# Redesigning a minibinder against an ATP synthase delta/epsilon domain protein

The target is the ATP synthase F1 complex delta/epsilon subunit N-terminal domain-containing protein from the Parcubacteria group.

Target sequence: MKLFIYSLKNTLFESEAESLTCETVNGQITILNNHEPLITLLKDGVIKIIDKNQKASYIQTMGGFLEIRGSNEVRCIIDQNITSQNEN

Starting binder: MSDLERVKNIFETKKPVDALLEVLHLIRDKAKELDLDVLAEMFEERVKEAEERPGDGSILPNLYKIGKKAVKLLFQ

Computed backbone of the complex, before any changes:
């Protein structure tokens, strides 16, 4: 699936992914290719992304939006708030 | 009147379905005004869903939650 991660104003991340695991207000969800369309809210937590090589990437969020589109595309708008970055 | 007071007034004076649809339009327009293109597109799709399935009670609670989050992010 084509995965896009945004803050409110910027593109943060773009990749091809085999799976996405995140915390939603309705519980943890794992998204695979061609998931049916969905929109929901993200909770505080970590977005885990697995690529074709089984490599994991992690993005921390304080909430946000998750949108699954019918074109095998997934978009997240994450709320990073005022959280300090690891790189000052 | 602030944008937040406008949203509150809409929910106080209109039927829930009509109020939600109007607020979804306001969210989309505000996102466009702030150059938040992705958020604007997300809410354009939510407007289409609400218009295509009027009175579908199964989608209203989710749209309401999503709208409240967006109002908190966009309107102070």
């Amino acid at each position: 699936m084509k995965l896009f991660i945004y803050s409110l104003k910027n593109t943060l991340f773009e990749s091809e992914a085999e799976s996405l695991t995140c915390e939603t207000v309705n519980g943890q969800i794992t998204i695979l290719n061609n998931h049916e369309p969905l929109i929901t809210l993200l909770k505080d937590g970590v977005i885990k992304i697995i690529d074709k090589n089984q490599k994991a990437s992690y993005i921390q969020t304080m909430g946000g939006f998750l949108e699954i589109r019918g074109s095998n595309e997934v978009r997240c708008i994450i709320d990073q708030n005022i959280t300090s970055q690891n790189e000052n | 009147m602030s944008d937040l007071e406008r949203v509150k007034n809409i929910f106080e004076t209109k039927k829930p379905v009509d109020a939600l649809l109007e607020v979804l339009h306001l969210i989309r327009d505000k996102a466009k005004e702030l150059d938040l293109d992705v958020l604007a597109e997300m809410f354009e799709e939510r407007v289409k869903e609400a218009e295509e399935r009027p009175g579908d009670g199964s989608i209203l609670p989710n749209l309401y939650k999503i709208g409240k989050k967006a109002v908190k992010l966009l309107f102070q």

All structures and binding changes here are computed predictions, not measurements.

## 1. Positions 38, 39, 43 and 73

The first mutant gives the binder isoleucine in place of Val38, tyrosine in place of Leu39, serine in place of Phe43 and proline in place of Leu73. Val38 rests on the target's Tyr6, Arg75 and Ile77, and the other three all touch its Phe65.

In a word, the prediction is worse, and by a wide margin. No reliable pose emerges, so the starting binder remains the working design. Disturbed packing around target Phe65 and a proline in helix 4 are both plausible causes.

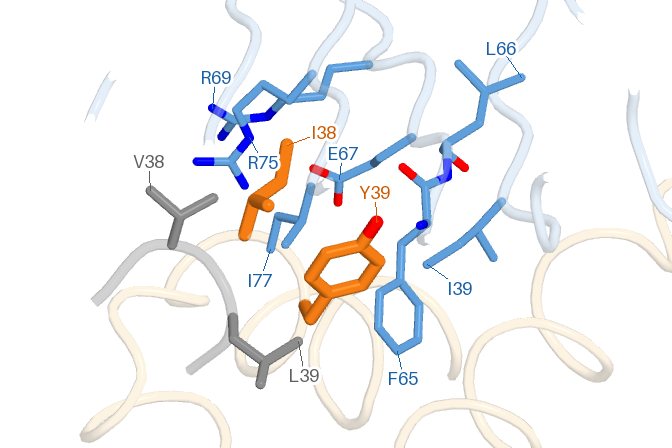
Tyrosine in place of Leu39 and isoleucine in place of Val38, overlaid on the earlier pose near target Phe65, Arg75 and Ile77, with old side chains gray, new ones orange and target residues blue. Here and below, any dashes link polar atoms that lie close in one sampled model; the text follows the consensus of the predictions, so the two can differ.

## 2. Positions 38, 70 and 73

Here we have leucine in place of Val38, valine in place of Ala70 and isoleucine in place of Leu73. Ala70 grazes the target's Phe65, while Leu73 lies against its Leu8 and Phe65.

This mutant is predicted to associate far less readily than the working design and is dropped. Its placement is uncertain, but I suspect the beta-branched side chains suit helix 4 poorly.

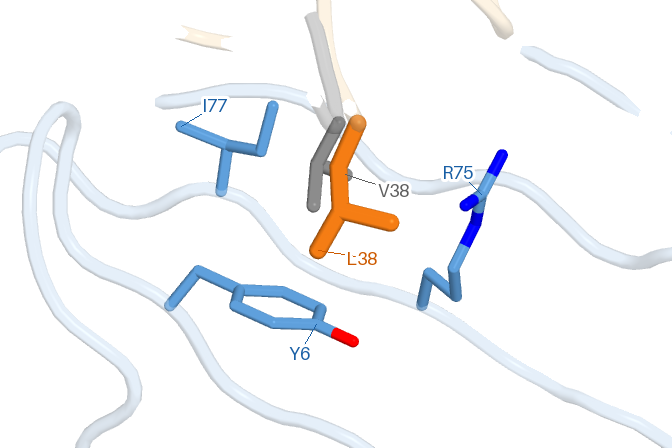
Leucine in place of Val38, overlaid on the earlier pose beside target Tyr6, Arg75 and Ile77.

## 3. Positions 36, 38 and 70

The binder takes alanine in place of Leu36, tryptophan in place of Val38 and isoleucine in place of Ala70. Leu36 is a loop residue covering the target's Leu8 and Lys9.

These swaps severely compromise predicted affinity and are discarded. With no dependable pose, I can only suggest lost loop packing or crowding at 38 and 70.

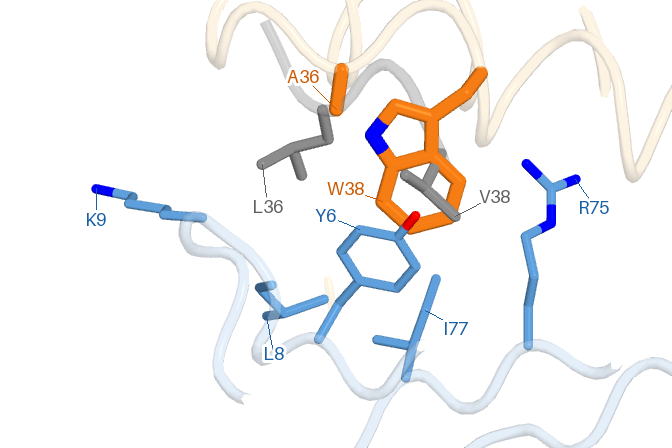
Tryptophan in place of Val38 and alanine in place of Leu36, overlaid on the earlier pose near target Tyr6, Leu8 and Lys9.

## 4. Positions 65 and 66

Helix 4 gets alanine in place of Lys65 and valine in place of Ile66. Lys65 brushes the target's Asn26 and Leu41, and Ile66 sits on its Ile39, Leu41 and Phe65.

All told, predicted binding is about the same, and the working design stands. Val66 keeps isoleucine's partners and adds target Thr40, while binder Ala70 settles against target Phe65. The patch seems to accommodate a slightly smaller side chain.

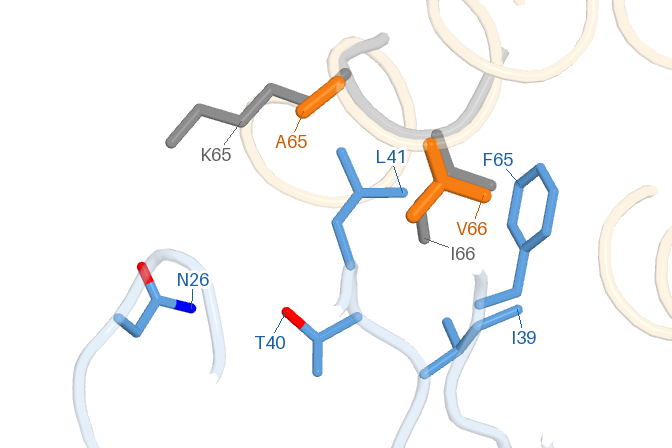
Valine in place of Ile66 and alanine in place of Lys65, with target Asn26, Ile39, Thr40, Leu41 and Phe65.

## 5. Positions 41, 66 and 73

Next come glutamine in place of Glu41, leucine in place of Ile66 and valine in place of Leu73. Glu41 forms a salt bridge with the target's Arg75, and the other two flank its Phe65.

My summary of this prediction is much worse, so nothing is kept. There is no trustworthy pose, though neutralizing the acid and reshaping the hydrophobic face could both cost something.

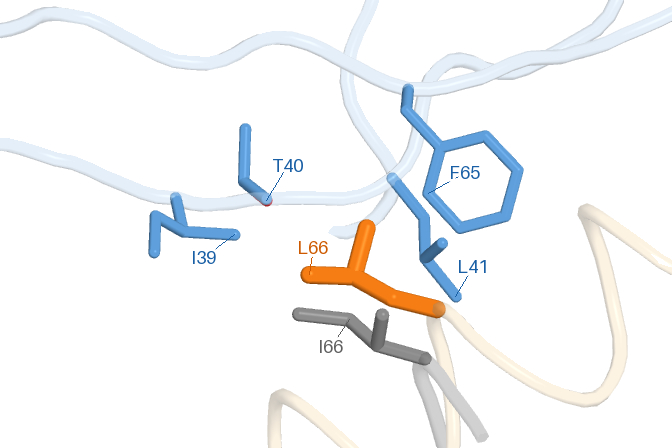
Leucine in place of Ile66, with target Ile39, Thr40, Leu41 and Phe65.

## 6. Positions 11, 42, 45 and 70

This mutant has tyrosine in place of Phe11, phenylalanine in place of Met42, aspartate in place of Glu45 and glycine in place of Ala70. Met42 lies across the target's Phe65, Glu67 and Ile77. Glu45 and Ala70 only skim the target, and Phe11 makes no steady contact.

It is predicted to associate more readily and becomes the working design. Phe42 keeps methionine's partners and also reaches target Ile39. Asp45 bridges to target Arg75, despite the like charge of target Glu67 nearby. Binder Leu73 gains target Asp79, while Val38 and Ile66 lose some packing. The broad ring and new salt bridge probably help, but neither is tested alone.

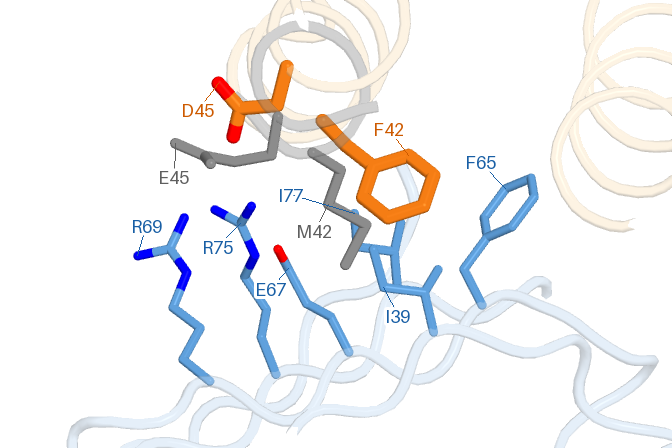
Phenylalanine in place of Met42 and aspartate in place of Glu45, with target Ile39, Phe65, Glu67, Arg75 and Ile77.

## 7. Positions 38 and 41

Helix 3 receives glutamine in place of Val38 and aspartate in place of Glu41. Valine now touches the target's Tyr6 and Ile77, and glutamate pairs with its Arg75.

The pair boosts predicted affinity and is carried forward. Gln38 gives up target Ile77 but stays on Tyr6 and hydrogen-bonds to Arg75, while Asp41 preserves the salt bridge. That target arginine appears to welcome a cluster of oxygen-bearing partners.

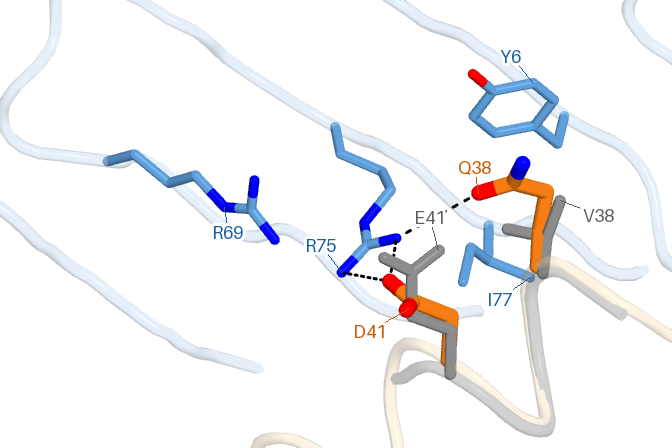
Glutamine in place of Val38 and aspartate in place of Glu41, with target Tyr6, Arg75 and Ile77.

## 8. Positions 38 and 59

Now valine goes in place of both Gln38, the hydrogen-bond partner of target Arg75, and Ile59, which has no steady target contact.

Overall, the mutant is predicted to bind more weakly and is set aside. Val38 recovers target Ile77 but cannot make the hydrogen bond, and binder Asp45 loses a salt bridge to target Arg69. This points toward glutamine at 38, though position 59 could contribute.

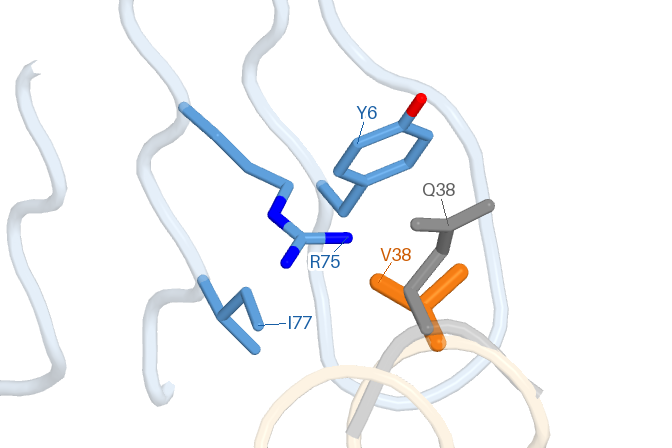
Valine in place of Gln38, with target Tyr6, Arg75 and Ile77.

## 9. Positions 36 and 65

The swaps are methionine in place of Leu36, over the target's Leu8 and Lys9, and alanine in place of Lys65, at the edge of its Leu41.

The predicted verdict, in a word, is better, and both join the working design. Each keeps the same neighbors, and binder Leu39 regains packing on target Ile77. Flexible methionine may fit the target loop more comfortably, but the contacts do not settle it.

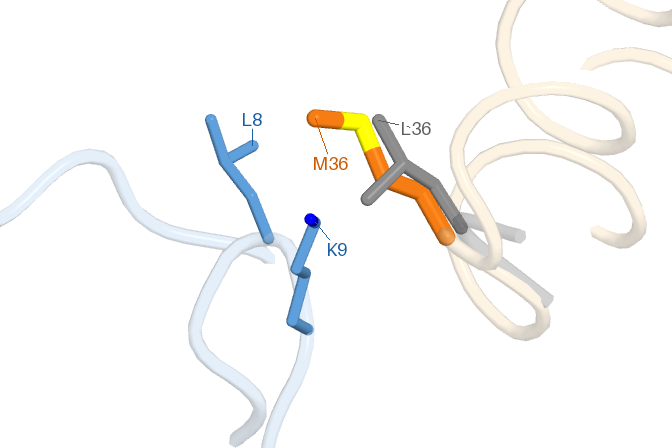
Methionine in place of Leu36, with target Leu8 and Lys9.

## 10. Positions 42 and 43

This mutant carries methionine in place of Phe42 and tyrosine in place of Phe43. Both rings touch the target's Phe65, and Phe42 also spans its Ile39, Glu67 and Ile77.

Association is predicted to be far poorer, and both phenylalanines stay. The pose shifts, Met42 misses target Glu67, and binder Leu73 leaves target Asp79. Tyr43 still meets target Phe65. Either the lost ring or the added hydroxyl could unsettle the fit.

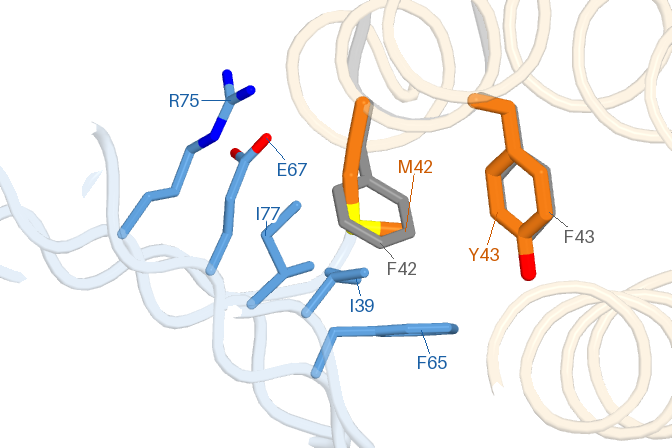
Methionine in place of Phe42 and tyrosine in place of Phe43, with target Ile39, Phe65, Glu67 and Ile77.

## 11. Positions 26, 36, 38 and 46

We have phenylalanine in place of Leu26, leucine in place of Met36, and valine in place of both Gln38 and Arg46. Leu26 has no steady target contact. Met36 covers the target's loop, Gln38 bonds to its Arg75, and Arg46 pairs with its Glu67.

The combination lowers predicted affinity and is dropped. Val38 lacks the hydrogen bond, and Val46 only grazes target Ile39. New salt bridges, from binder Asp41 to target Arg69 and binder Lys69 to target Asp79, apparently do not compensate.

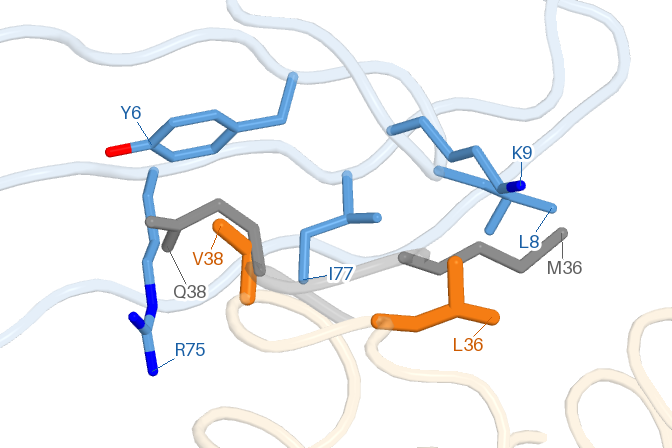
Valine in place of Gln38 and leucine in place of Met36, with target Tyr6, Leu8, Lys9 and Arg75.

## 12. Positions 53 and 60

The binder takes histidine in place of Arg53 and glutamine in place of Leu60, neither of which steadily touches the target.

On balance, predicted binding is essentially unchanged, and neither swap is adopted here. Both new residues stay off the interface, which likely explains it, although binder Ile66 picks up target Leu41.

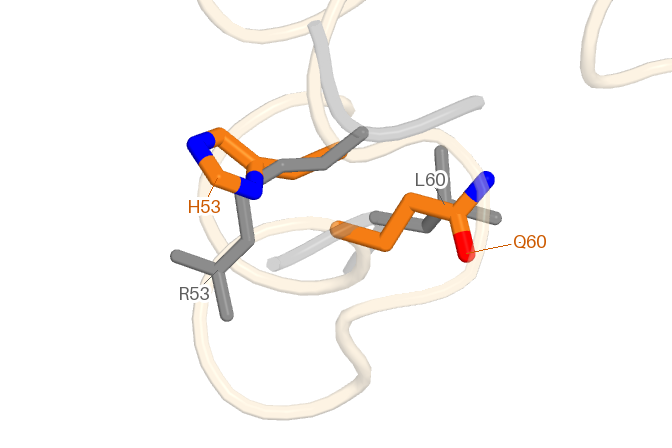
Glutamine in place of Leu60 and histidine in place of Arg53, with no target residue near enough to draw.

## 13. Positions 36, 38, 41 and 66

This mutant combines leucine in place of Met36, valine in place of Gln38, glutamate in place of Asp41 and valine in place of Ile66. Met36 covers the target's Leu8 and Lys9, Gln38 and Asp41 hold its Arg75, and Ile66 touches its Phe65.

I would sum up the prediction as far worse, leaving the working design intact. The salt bridge survives, but the hydrogen bond goes and binder Phe42 loses target Ile39. Three swaps undo parts of earlier gains, so small losses may be accumulating.

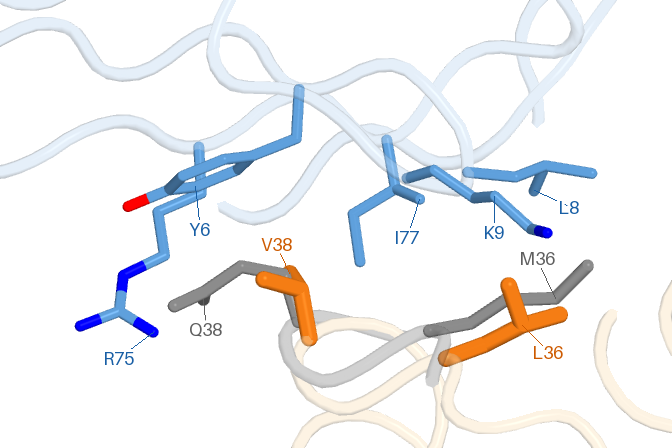
Valine in place of Gln38 and leucine in place of Met36, with target Tyr6, Leu8, Lys9, Arg75 and Ile77.

## 14. Positions 35, 39, 46 and 49

Here are asparagine in place of Asp35, alanine in place of Leu39, tyrosine in place of Arg46 and glutamine in place of Glu49. Leu39 packs against the target's Phe65 and Ile77, and Arg46 pairs with its Glu67. Asp35 and Glu49 brush its Lys9 and Ile39, respectively.

The mutant is expected to associate much less readily and is discarded. No convincing pose forms, plausibly because a hydrophobic anchor and a salt bridge disappear together.

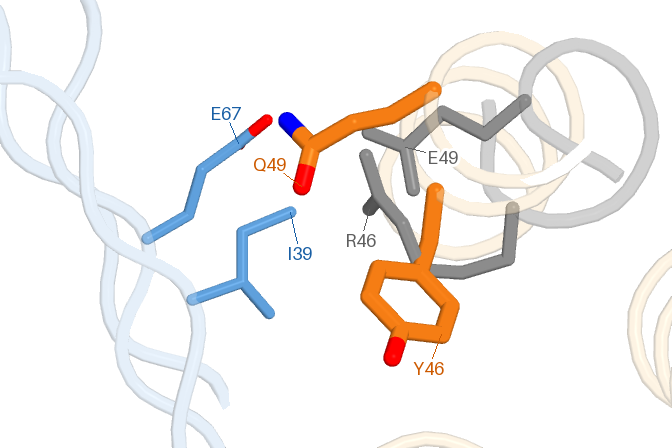
Tyrosine in place of Arg46 and glutamine in place of Glu49, with target Ile39 and Glu67.

## 15. Positions 39 and 41

The swaps are methionine in place of Leu39, on the target's Phe65 and Ile77, and valine in place of Asp41, which pairs with its Arg75.

They reduce predicted affinity and are not kept. Met39 preserves leucine's contacts, but Val41 hardly reaches the arginine, and binder Gln38 loses its hydrogen bond too. The broken polar cluster is the likelier cause.

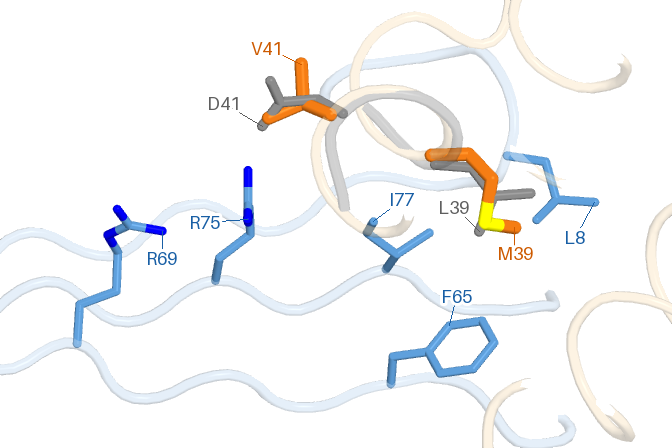
Methionine in place of Leu39 and valine in place of Asp41, with target Phe65, Arg75 and Ile77.

## 16. Positions 53, 61 and 68

This mutant has histidine in place of Arg53, alanine in place of Pro61 and methionine in place of Lys68. None of these makes steady contact with the target.

All told, it is predicted to bind more strongly and becomes the working design. The new residues also stay clear, so contacts do not explain the gain. Removing a proline might steady helix 4, but that is conjecture.

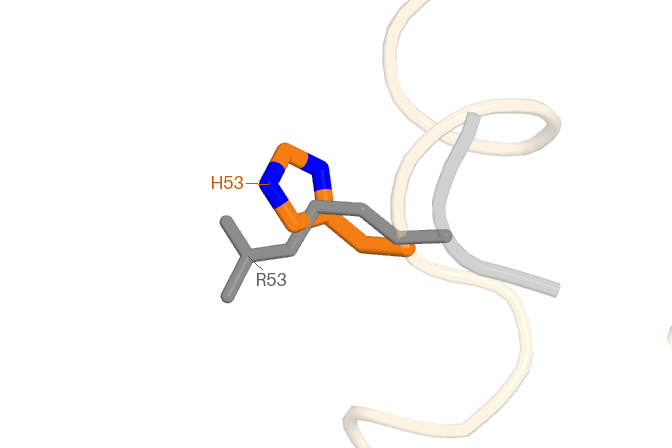
Histidine in place of Arg53, with no target residue near enough to draw.

## 17. Positions 41 and 46

Helix 3 takes alanine in place of Asp41 and leucine in place of Arg46. Asp41 pairs with the target's Arg75, while Arg46 pairs with its Glu67 and leans on its Ile39.

Put briefly, the prediction is much worse, and the charged residues stay. Both salt bridges vanish, although Leu46 still touches target Ile39 and binder Ile66 gains target Ile39 and Thr40. Extra packing seems a poor substitute for matched charges.

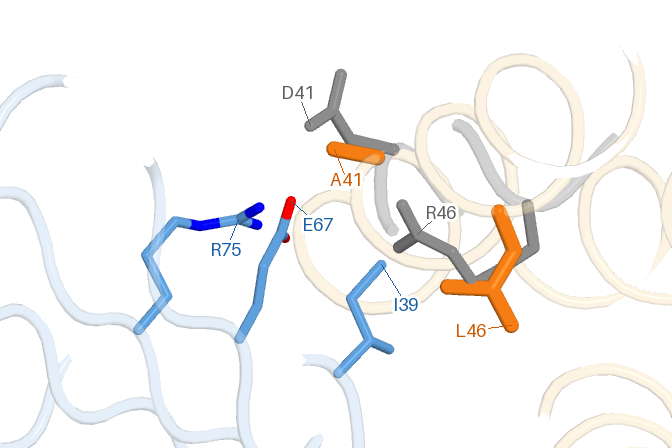
Leucine in place of Arg46 and alanine in place of Asp41, with target Ile39, Glu67 and Arg75.

## 18. Positions 42, 46 and 73

The binder gets leucine in place of Phe42, phenylalanine in place of Arg46 and serine in place of Leu73. Phe42 and Leu73 both contact the target's Phe65, and Arg46 bridges to its Glu67.

This mutant is predicted to associate far less readily and is dropped. No reliable pose appears, perhaps because hydrophobic cover and a charge pair are lost at once.

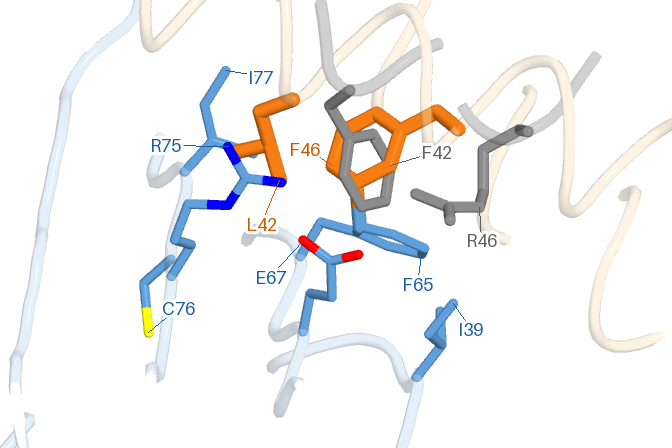
Leucine in place of Phe42 and phenylalanine in place of Arg46, with target Ile39, Phe65, Glu67 and Ile77.

## The resulting design

The best design is mutant 16, which also carries the swaps from mutants 6, 7 and 9. It is predicted to bind far better than the starting binder, with a confidently modelled interface.

Final binder: MSDLERVKNIYETKKPVDALLEVLHLIRDKAKELDMDQLADFFEDRVKEAEEHPGDGSILANLYAIGMKGVKLLFQ

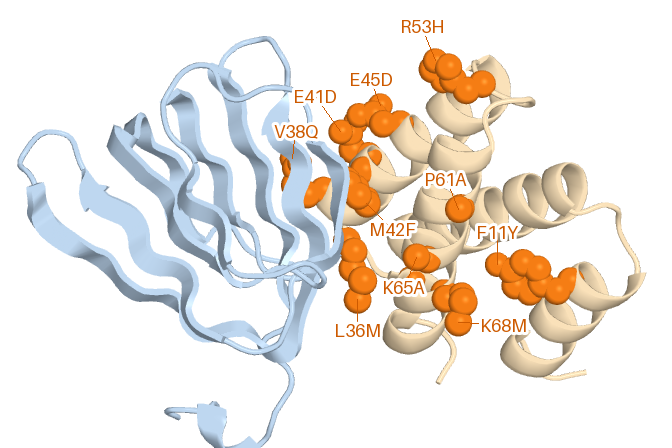
The whole final complex, with the target pale blue, the binder pale orange and side chains that differ from the start as orange spheres.

## What this target wants

The predictions favor hydrophobic cover over the target's Phe65 and neighboring Ile39, Leu41 and Ile77. The binder supplies it with Leu39, Phe42, Phe43, Ile66 and Leu73, helped by the aliphatic part of Lys69. At the edges, binder Met36 covers the target's Leu8 and Lys9, the backbone of binder Leu34 hydrogen-bonds to that lysine, and binder Asn62 bonds to the backbone of target Ile39.

They also favor matched polar partners: binder Gln38, Asp41 and Asp45 around target Arg75, and binder Arg46 opposite target Glu67.

Most swaps were tested in groups, so individual blame is uncertain. Still, the predictions argue against removing the charge at binder position 41 or 46, returning to a hydrophobic residue at 38, giving up phenylalanine at 42 or 43, replacing Leu73, or adding bulk at 70.